Q: What surface of the target does this nanobody cover?

A: It covers a helix, a strand and neighbouring loops of 4a-hydroxytetrahydrobiopterin dehydratase from Gammaproteobacteria. All structures and effects on binding here are computed rather than measured.

Q: The target sequence is: MAISDLSFQSDPITVRIKPPQLDSFLPELSEWQIEGLSIASLVRDFRCDNFLGAMALAEKVSALAEKYNHHPELTITWGNLRVSWWTHTASGITSNDVYMAHQCDLMVQDN

The starting binder, numbered sequentially rather than by an antibody scheme, is: QVQLQESGGGLVQAGGSLRLSCTTSGFDHEYFIDSWFRQAPGEEREFVGEISPAGSYTRYADSVKGRFTISRDNAKNTFYLQMNSLKTEDTAVYYCARANRLRSARNPKDHDPWGQGTQVTVSS

In the binder's CDR2, Gly55 makes a backbone hydrogen bond to target Asp23; in CDR3, Leu102 rests against target Leu26, Trp32, Gln33 and Ile34. Would p.Gly55Arg + p.Leu102Ile hurt the binder's grip?

A: Yes, it is predicted to weaken binding. No reliable pose emerges, and either change could be responsible. The start remains the current lead.

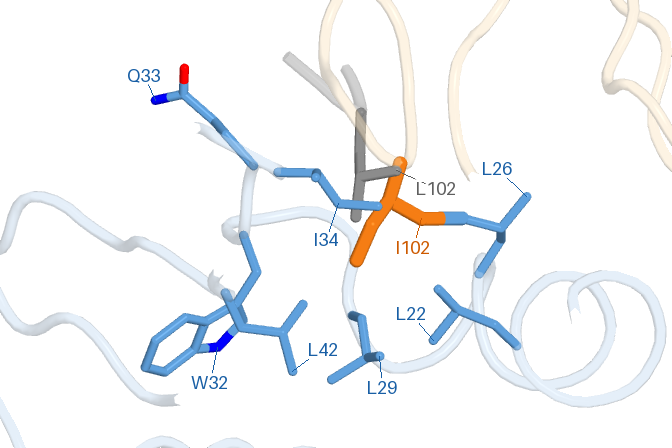
Binder change p.Leu102Ile (old side chain gray, new orange) near target Leu26, Trp32 and Ile34 (blue). Each close-up shows one of several predicted models, with close polar atoms joined by dashes; a bond that most other predictions lack is treated as absent in the text.

Q: Rate p.Gly55Thr + p.Asn100His as positive, negative or null for affinity. It replaces the same glycine and CDR3's Asn100, which grazes target Gln33 and Ile34.

A: Strongly negative, by prediction, with the pose uncertain. Both pairs remove Gly55, so that loop may need glycine's flexibility, though neither isolates it.

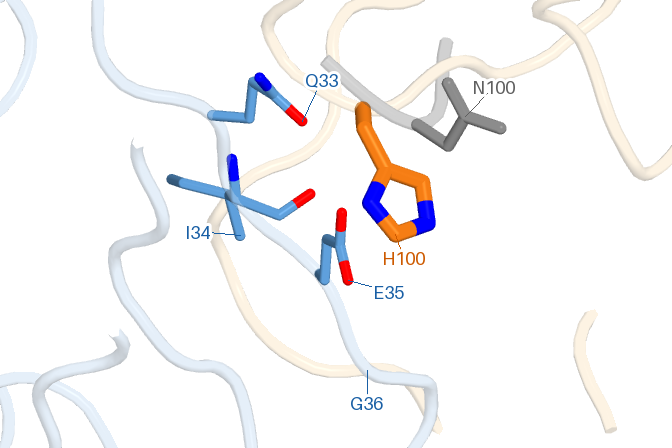
p.Asn100His, laid onto the earlier design's pose, near target Gln33 and Ile34.

Q: CDR3's Arg101 touches and hydrogen-bonds to target Gln33, close to the like charge of target Arg82. How does p.Arg101His change binding?

A: It leaves predicted binding about as is. Histidine still touches Gln33; losing the hydrogen bond may offset relief from repulsion. The change is not kept.

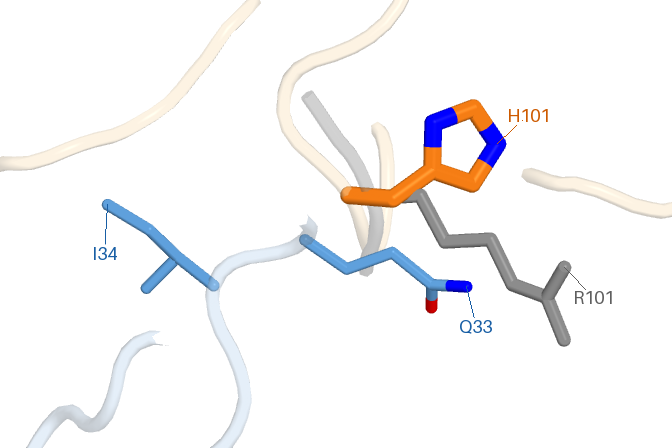
p.Arg101His beside target Gln33 and Ile34.

Q: CDR2's Ala54 nestles against target Pro19, Pro20 and Asp23, its backbone hydrogen-bonded to that aspartate. Would p.Ala54Tyr loosen the grip?

A: Yes, weaker binding is expected. The variant cannot be placed reliably, but an aromatic ring probably crowds a spot so near the helix.

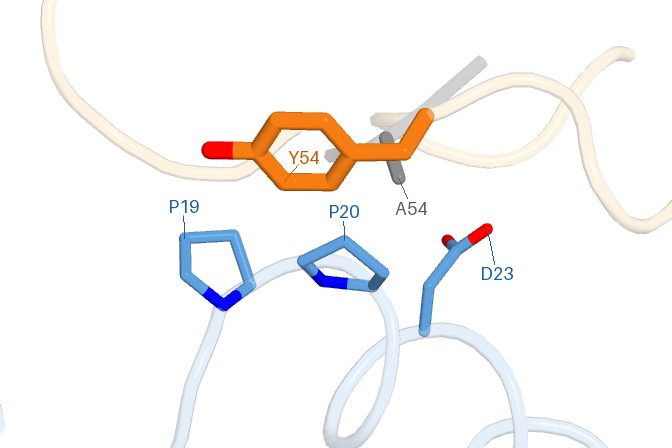
p.Ala54Tyr beside target Pro19, Pro20 and Asp23.

Q: CDR1's His29 hydrogen-bonds to target Gly36's backbone and touches Ala40; CDR2's Pro53 skims target Pro19, Asp23 and Leu26. How does p.His29Phe + p.Pro53Arg rate?

A: Negative, the predictions say. There is no trustworthy pose, and this trial cannot separate the two changes.

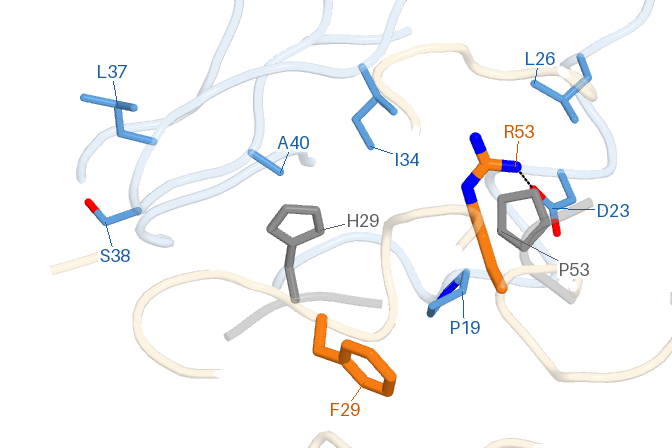
p.His29Phe + p.Pro53Arg with target Pro19, Asp23, Leu26 and Ala40.

Q: Explain briefly what p.Arg101Lys + p.Leu102Lys does. Both original residues touch target Gln33, and the leucine also meets Leu26, Trp32 and Ile34.

A: It erodes predicted binding and leaves the pose unresolved. Putting a charge into the leucine's hydrophobic patch is a plausible cost, though both changes may contribute.

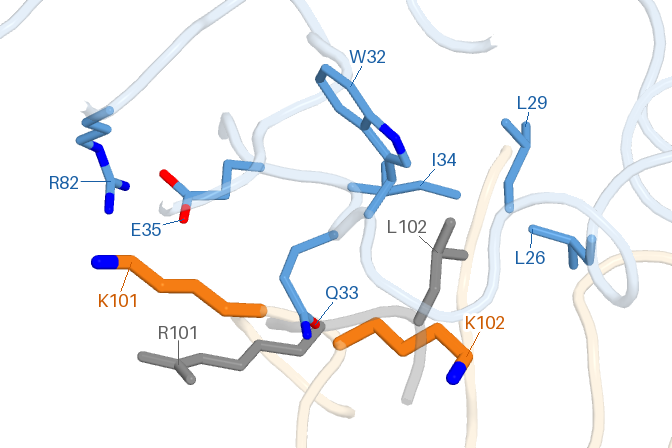
p.Arg101Lys + p.Leu102Lys with target Leu26, Trp32, Gln33 and Ile34.

Q: Would p.Ala54Leu + p.Asn100Arg hurt? The alanine sits against the target helix, while the asparagine only brushes the strand.

A: Yes, modelled binding weakens greatly, without a dependable pose. Crowding at binder position 54 would fit the tyrosine result, but both trials replacing Asn100 also fare very poorly.

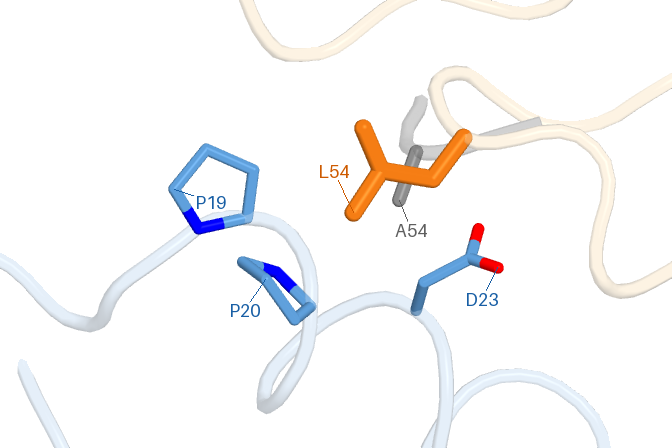
p.Ala54Leu beside target Pro19, Pro20 and Asp23.

Q: CDR2's Ser52 hydrogen-bonds to target Asp23. Is p.Ser52His positive, negative or null?

A: Negative for predicted affinity. The new contacts are uncertain; a bulky ring probably cannot reproduce the small hydroxyl's approach to the carboxylate.

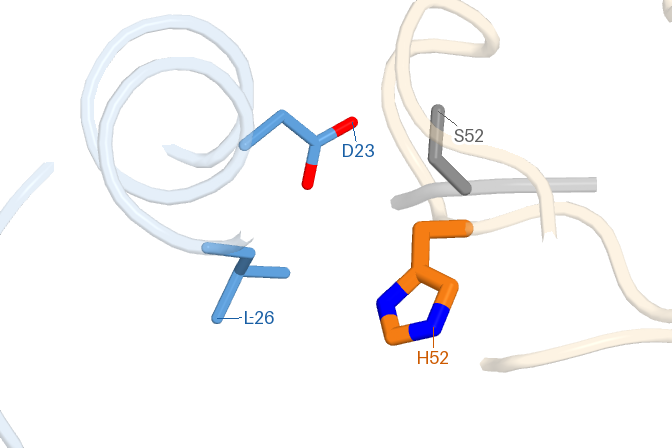
p.Ser52His beside target Asp23 and Leu26.

Q: In CDR1, Asp28 scarcely reaches target Leu37, and Asp34 has no stable target contact. How does p.Asp28Thr + p.Asp34Met change binding?

A: It boosts predicted binding greatly, and this variant becomes the current lead. Thr28 still only grazes Leu37, and Met34 finds no steady partner. Elsewhere, binder Phe32 now meets target Ile34, and binder Pro53 settles against target Leu22 and Asp23, while binder Gly55 loses its hydrogen bond. Removing two negative charges may help the loops seat on a surface bearing acidic residues, but neither change can be credited alone.

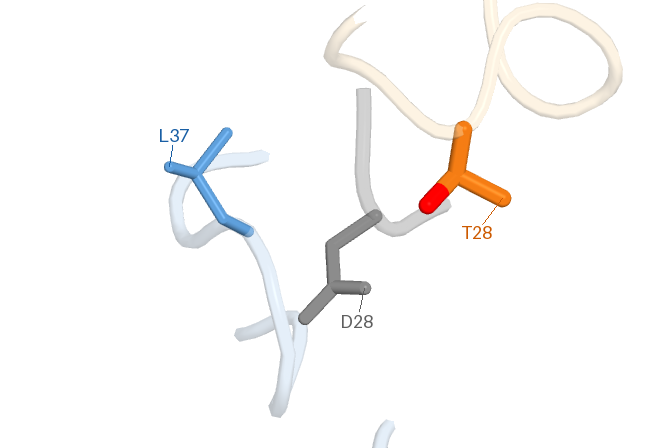
p.Asp28Thr near target Leu37, with the old binder laid onto the new pose.

Q: CDR3's Ala105 makes no lasting target contact. Would p.Ala105Ser hurt the current lead's grip?

A: No, it is predicted to improve it, and the change carries forward. Serine has no steady partner either, so contacts do not explain the gain.

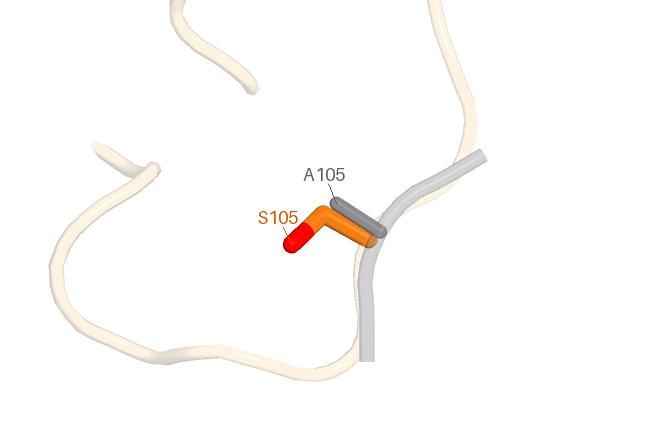
p.Ala105Ser, with no target residue close enough to draw.

Q: Neighbouring Ser104 also lacks a stable target contact. Rate p.Ser104Gly.

A: Strongly negative, as computed. Glycine adds no contact. Binder Tyr31 loses its hydrogen bond to target Ile17's backbone and gains contact with Arg16, while binder Arg101 leaves target Glu31. A more flexible CDR3 may unsettle the wider interface.

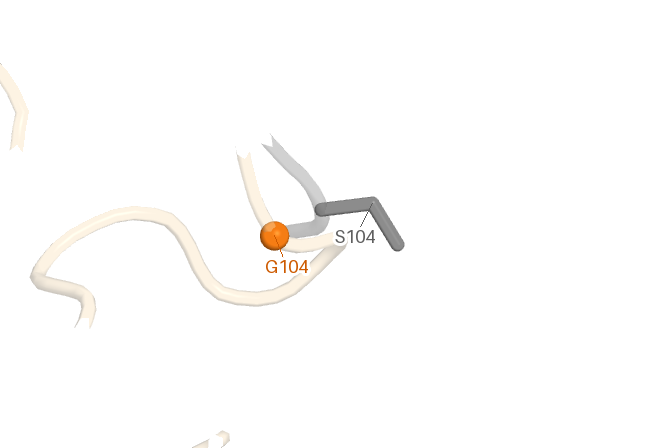
p.Ser104Gly, with the old binder laid onto the new pose and no target residue in range.

Q: CDR2's Ser56 hydrogen-bonds to target Asp23 through backbone and side chain. CDR3's Arg103 touches target Ser30 and forms a salt bridge with Glu31. What does p.Ser56Ala + p.Arg103Ser do?

A: It sharply erodes predicted binding. Ala56 touches Asp23 and keeps the backbone bond, and Ser103 still meets Ser30. The hydroxyl's bond and the salt bridge are gone, and either loss could matter.

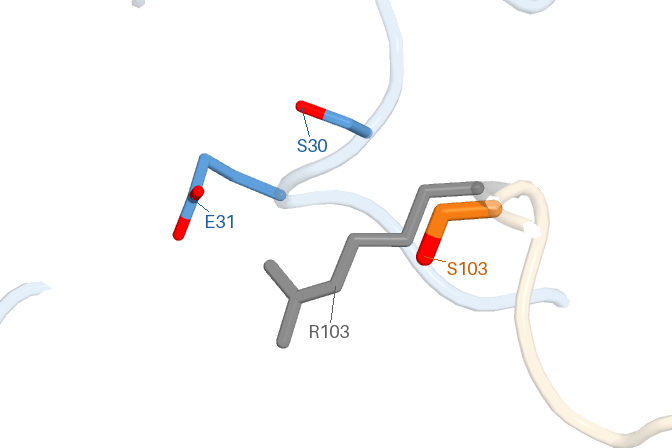
p.Arg103Ser beside target Ser30 and Glu31.

Q: Would p.Arg103Thr, replacing only that salt-bridging arginine, hurt the grip?

A: Yes, far weaker binding is expected. Threonine still touches target Ser30 but offers Glu31 no opposite charge, and binder Arg101 also loses contact with that glutamate. A long, positive side chain appears important here.

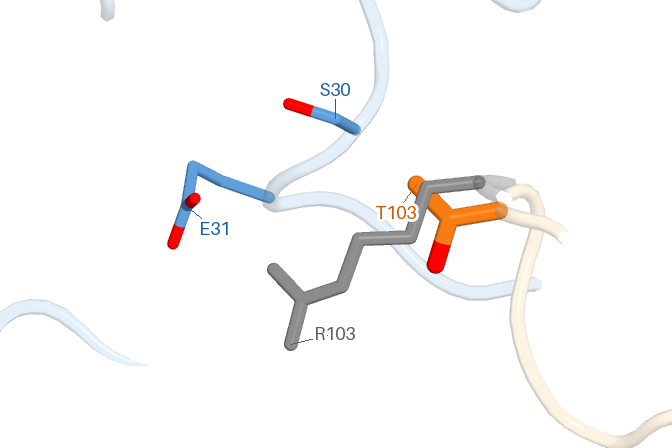
p.Arg103Thr beside target Ser30 and Glu31.

Q: In the current lead, Pro53 lies against target Leu22, Asp23 and Leu26. Rate p.Pro53Arg alone.

A: Strongly negative in the predictions, with no credible pose. A long, charged side chain probably suits those leucines poorly, and the loop loses proline's rigidity.

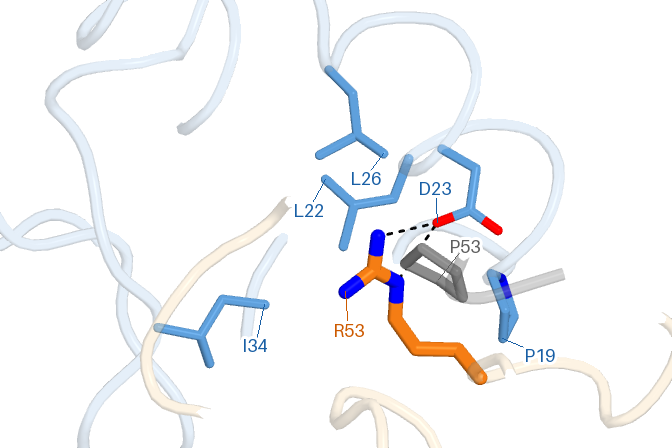
p.Pro53Arg among target Leu22, Asp23 and Leu26.

Q: CDR1's Glu30 leans on target Pro19, and binder Ser56 bonds twice to target Asp23. How does p.Glu30Ser + p.Ser56Leu affect binding?

A: It leaves modelled binding roughly unchanged and is not kept. Ser30 hardly reaches Pro19; Leu56 touches Asp23 and retains the backbone bond. Binder Arg101 gains a salt bridge to target Glu31. The hydroxyl at 56 seems dispensable, though that bridge may be compensating.

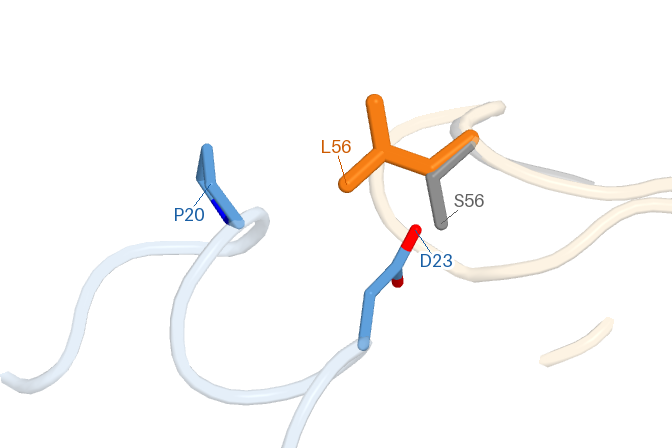
p.Ser56Leu beside target Pro20 and Asp23.

Q: Returning to the proline against target Leu22, Asp23 and Leu26, would p.Pro53Met hurt?

A: Yes, predicted binding falls steeply. Methionine touches all three and adds a backbone hydrogen bond to Asp23, but binder Ala54 no longer packs against that aspartate. Since arginine also fares badly, proline's compact, rigid ring probably matters more than hydrophobicity alone.

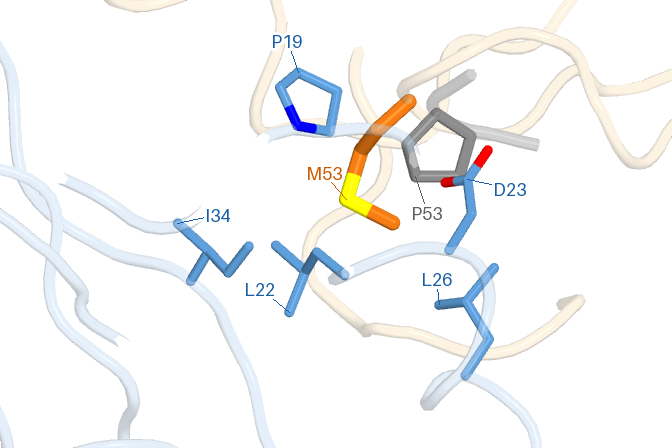
p.Pro53Met among target Leu22, Asp23 and Leu26.

Q: His29 has no steady target contact in the current lead. Rate p.His29Phe alone.

A: Positive for predicted affinity, making this the current lead. Phenylalanine has no stable partner either; binder Arg101 gains contact with target Gln33, which hardly explains the improvement. The earlier pairing may have suffered from p.Pro53Arg, although the background differs.

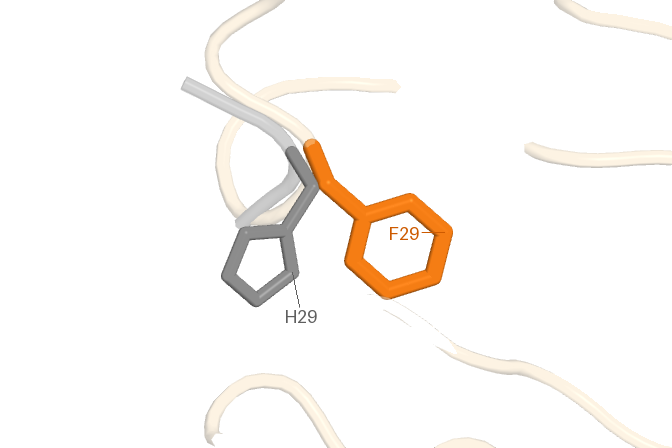
p.His29Phe, with no target residue near enough to show.

Q: Binder Glu30 still rests on target Pro19. What does p.Glu30Met do to binding?

A: It leaves computed binding about the same and is not kept. Methionine also lies against Pro19, suggesting that this contact needs no charge.

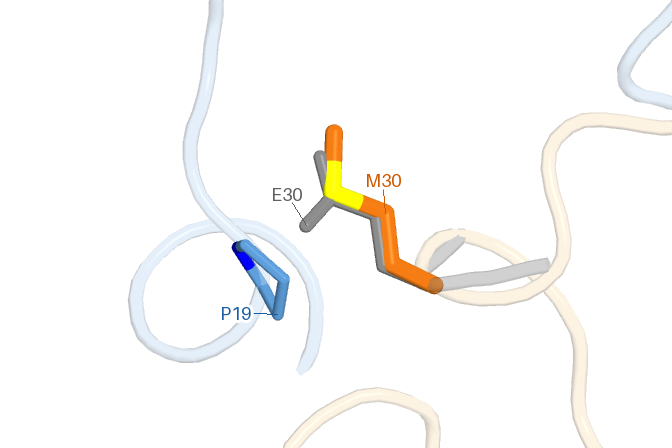
p.Glu30Met beside target Pro19.

Q: Which design ranks best overall?

A: The one carrying p.Asp28Thr + p.His29Phe + p.Asp34Met + p.Ala105Ser. It is predicted to bind far better than the start, with a confidently modelled interface.

Its sequence is: QVQLQESGGGLVQAGGSLRLSCTTSGFTFEYFIMSWFRQAPGEEREFVGEISPAGSYTRYADSVKGRFTISRDNAKNTFYLQMNSLKTEDTAVYYCARANRLRSSRNPKDHDPWGQGTQVTVSS

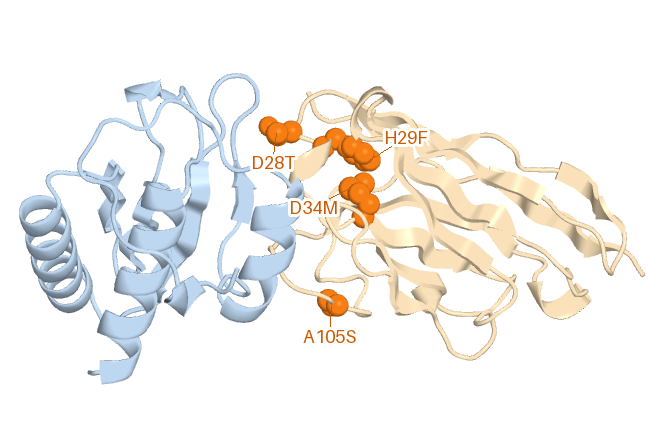
The final complex, target pale blue and binder pale orange, with side chains that differ from the start as orange spheres.

Q: What does this target want from a binder?

A: The predictions favor a compact CDR2 around target Asp23: a small hydrogen-bonding serine at 52, proline at 53 and alanine at 54, with backbone bonds from 54 and 56.

Hydrophobic binder side chains cover the patch between helix and strand. Tyr31 meets target Ile17, Leu22, Ile34, Ala40 and Ile93, though no trial varies it, and Leu102 meets target Leu22, Leu26, Leu29, Trp32 and Ile34. At the edges, binder Arg103 supplies a positive charge for target Glu31, and binder Thr28 hydrogen-bonds to target Gly36's backbone in the final model.

Among binder residues without steady target contact, the predictions favor Phe29, Ser104, Ser105 and, together with Thr28, Met34. Positions 30, 56 and 101 appear to allow some variety. The predictions disfavor bulk at 52 or 54, replacing Pro53, removing Arg103's charge and glycine at 104. Changes at 55, 100 and 102 also look risky, although that evidence comes only from pairs.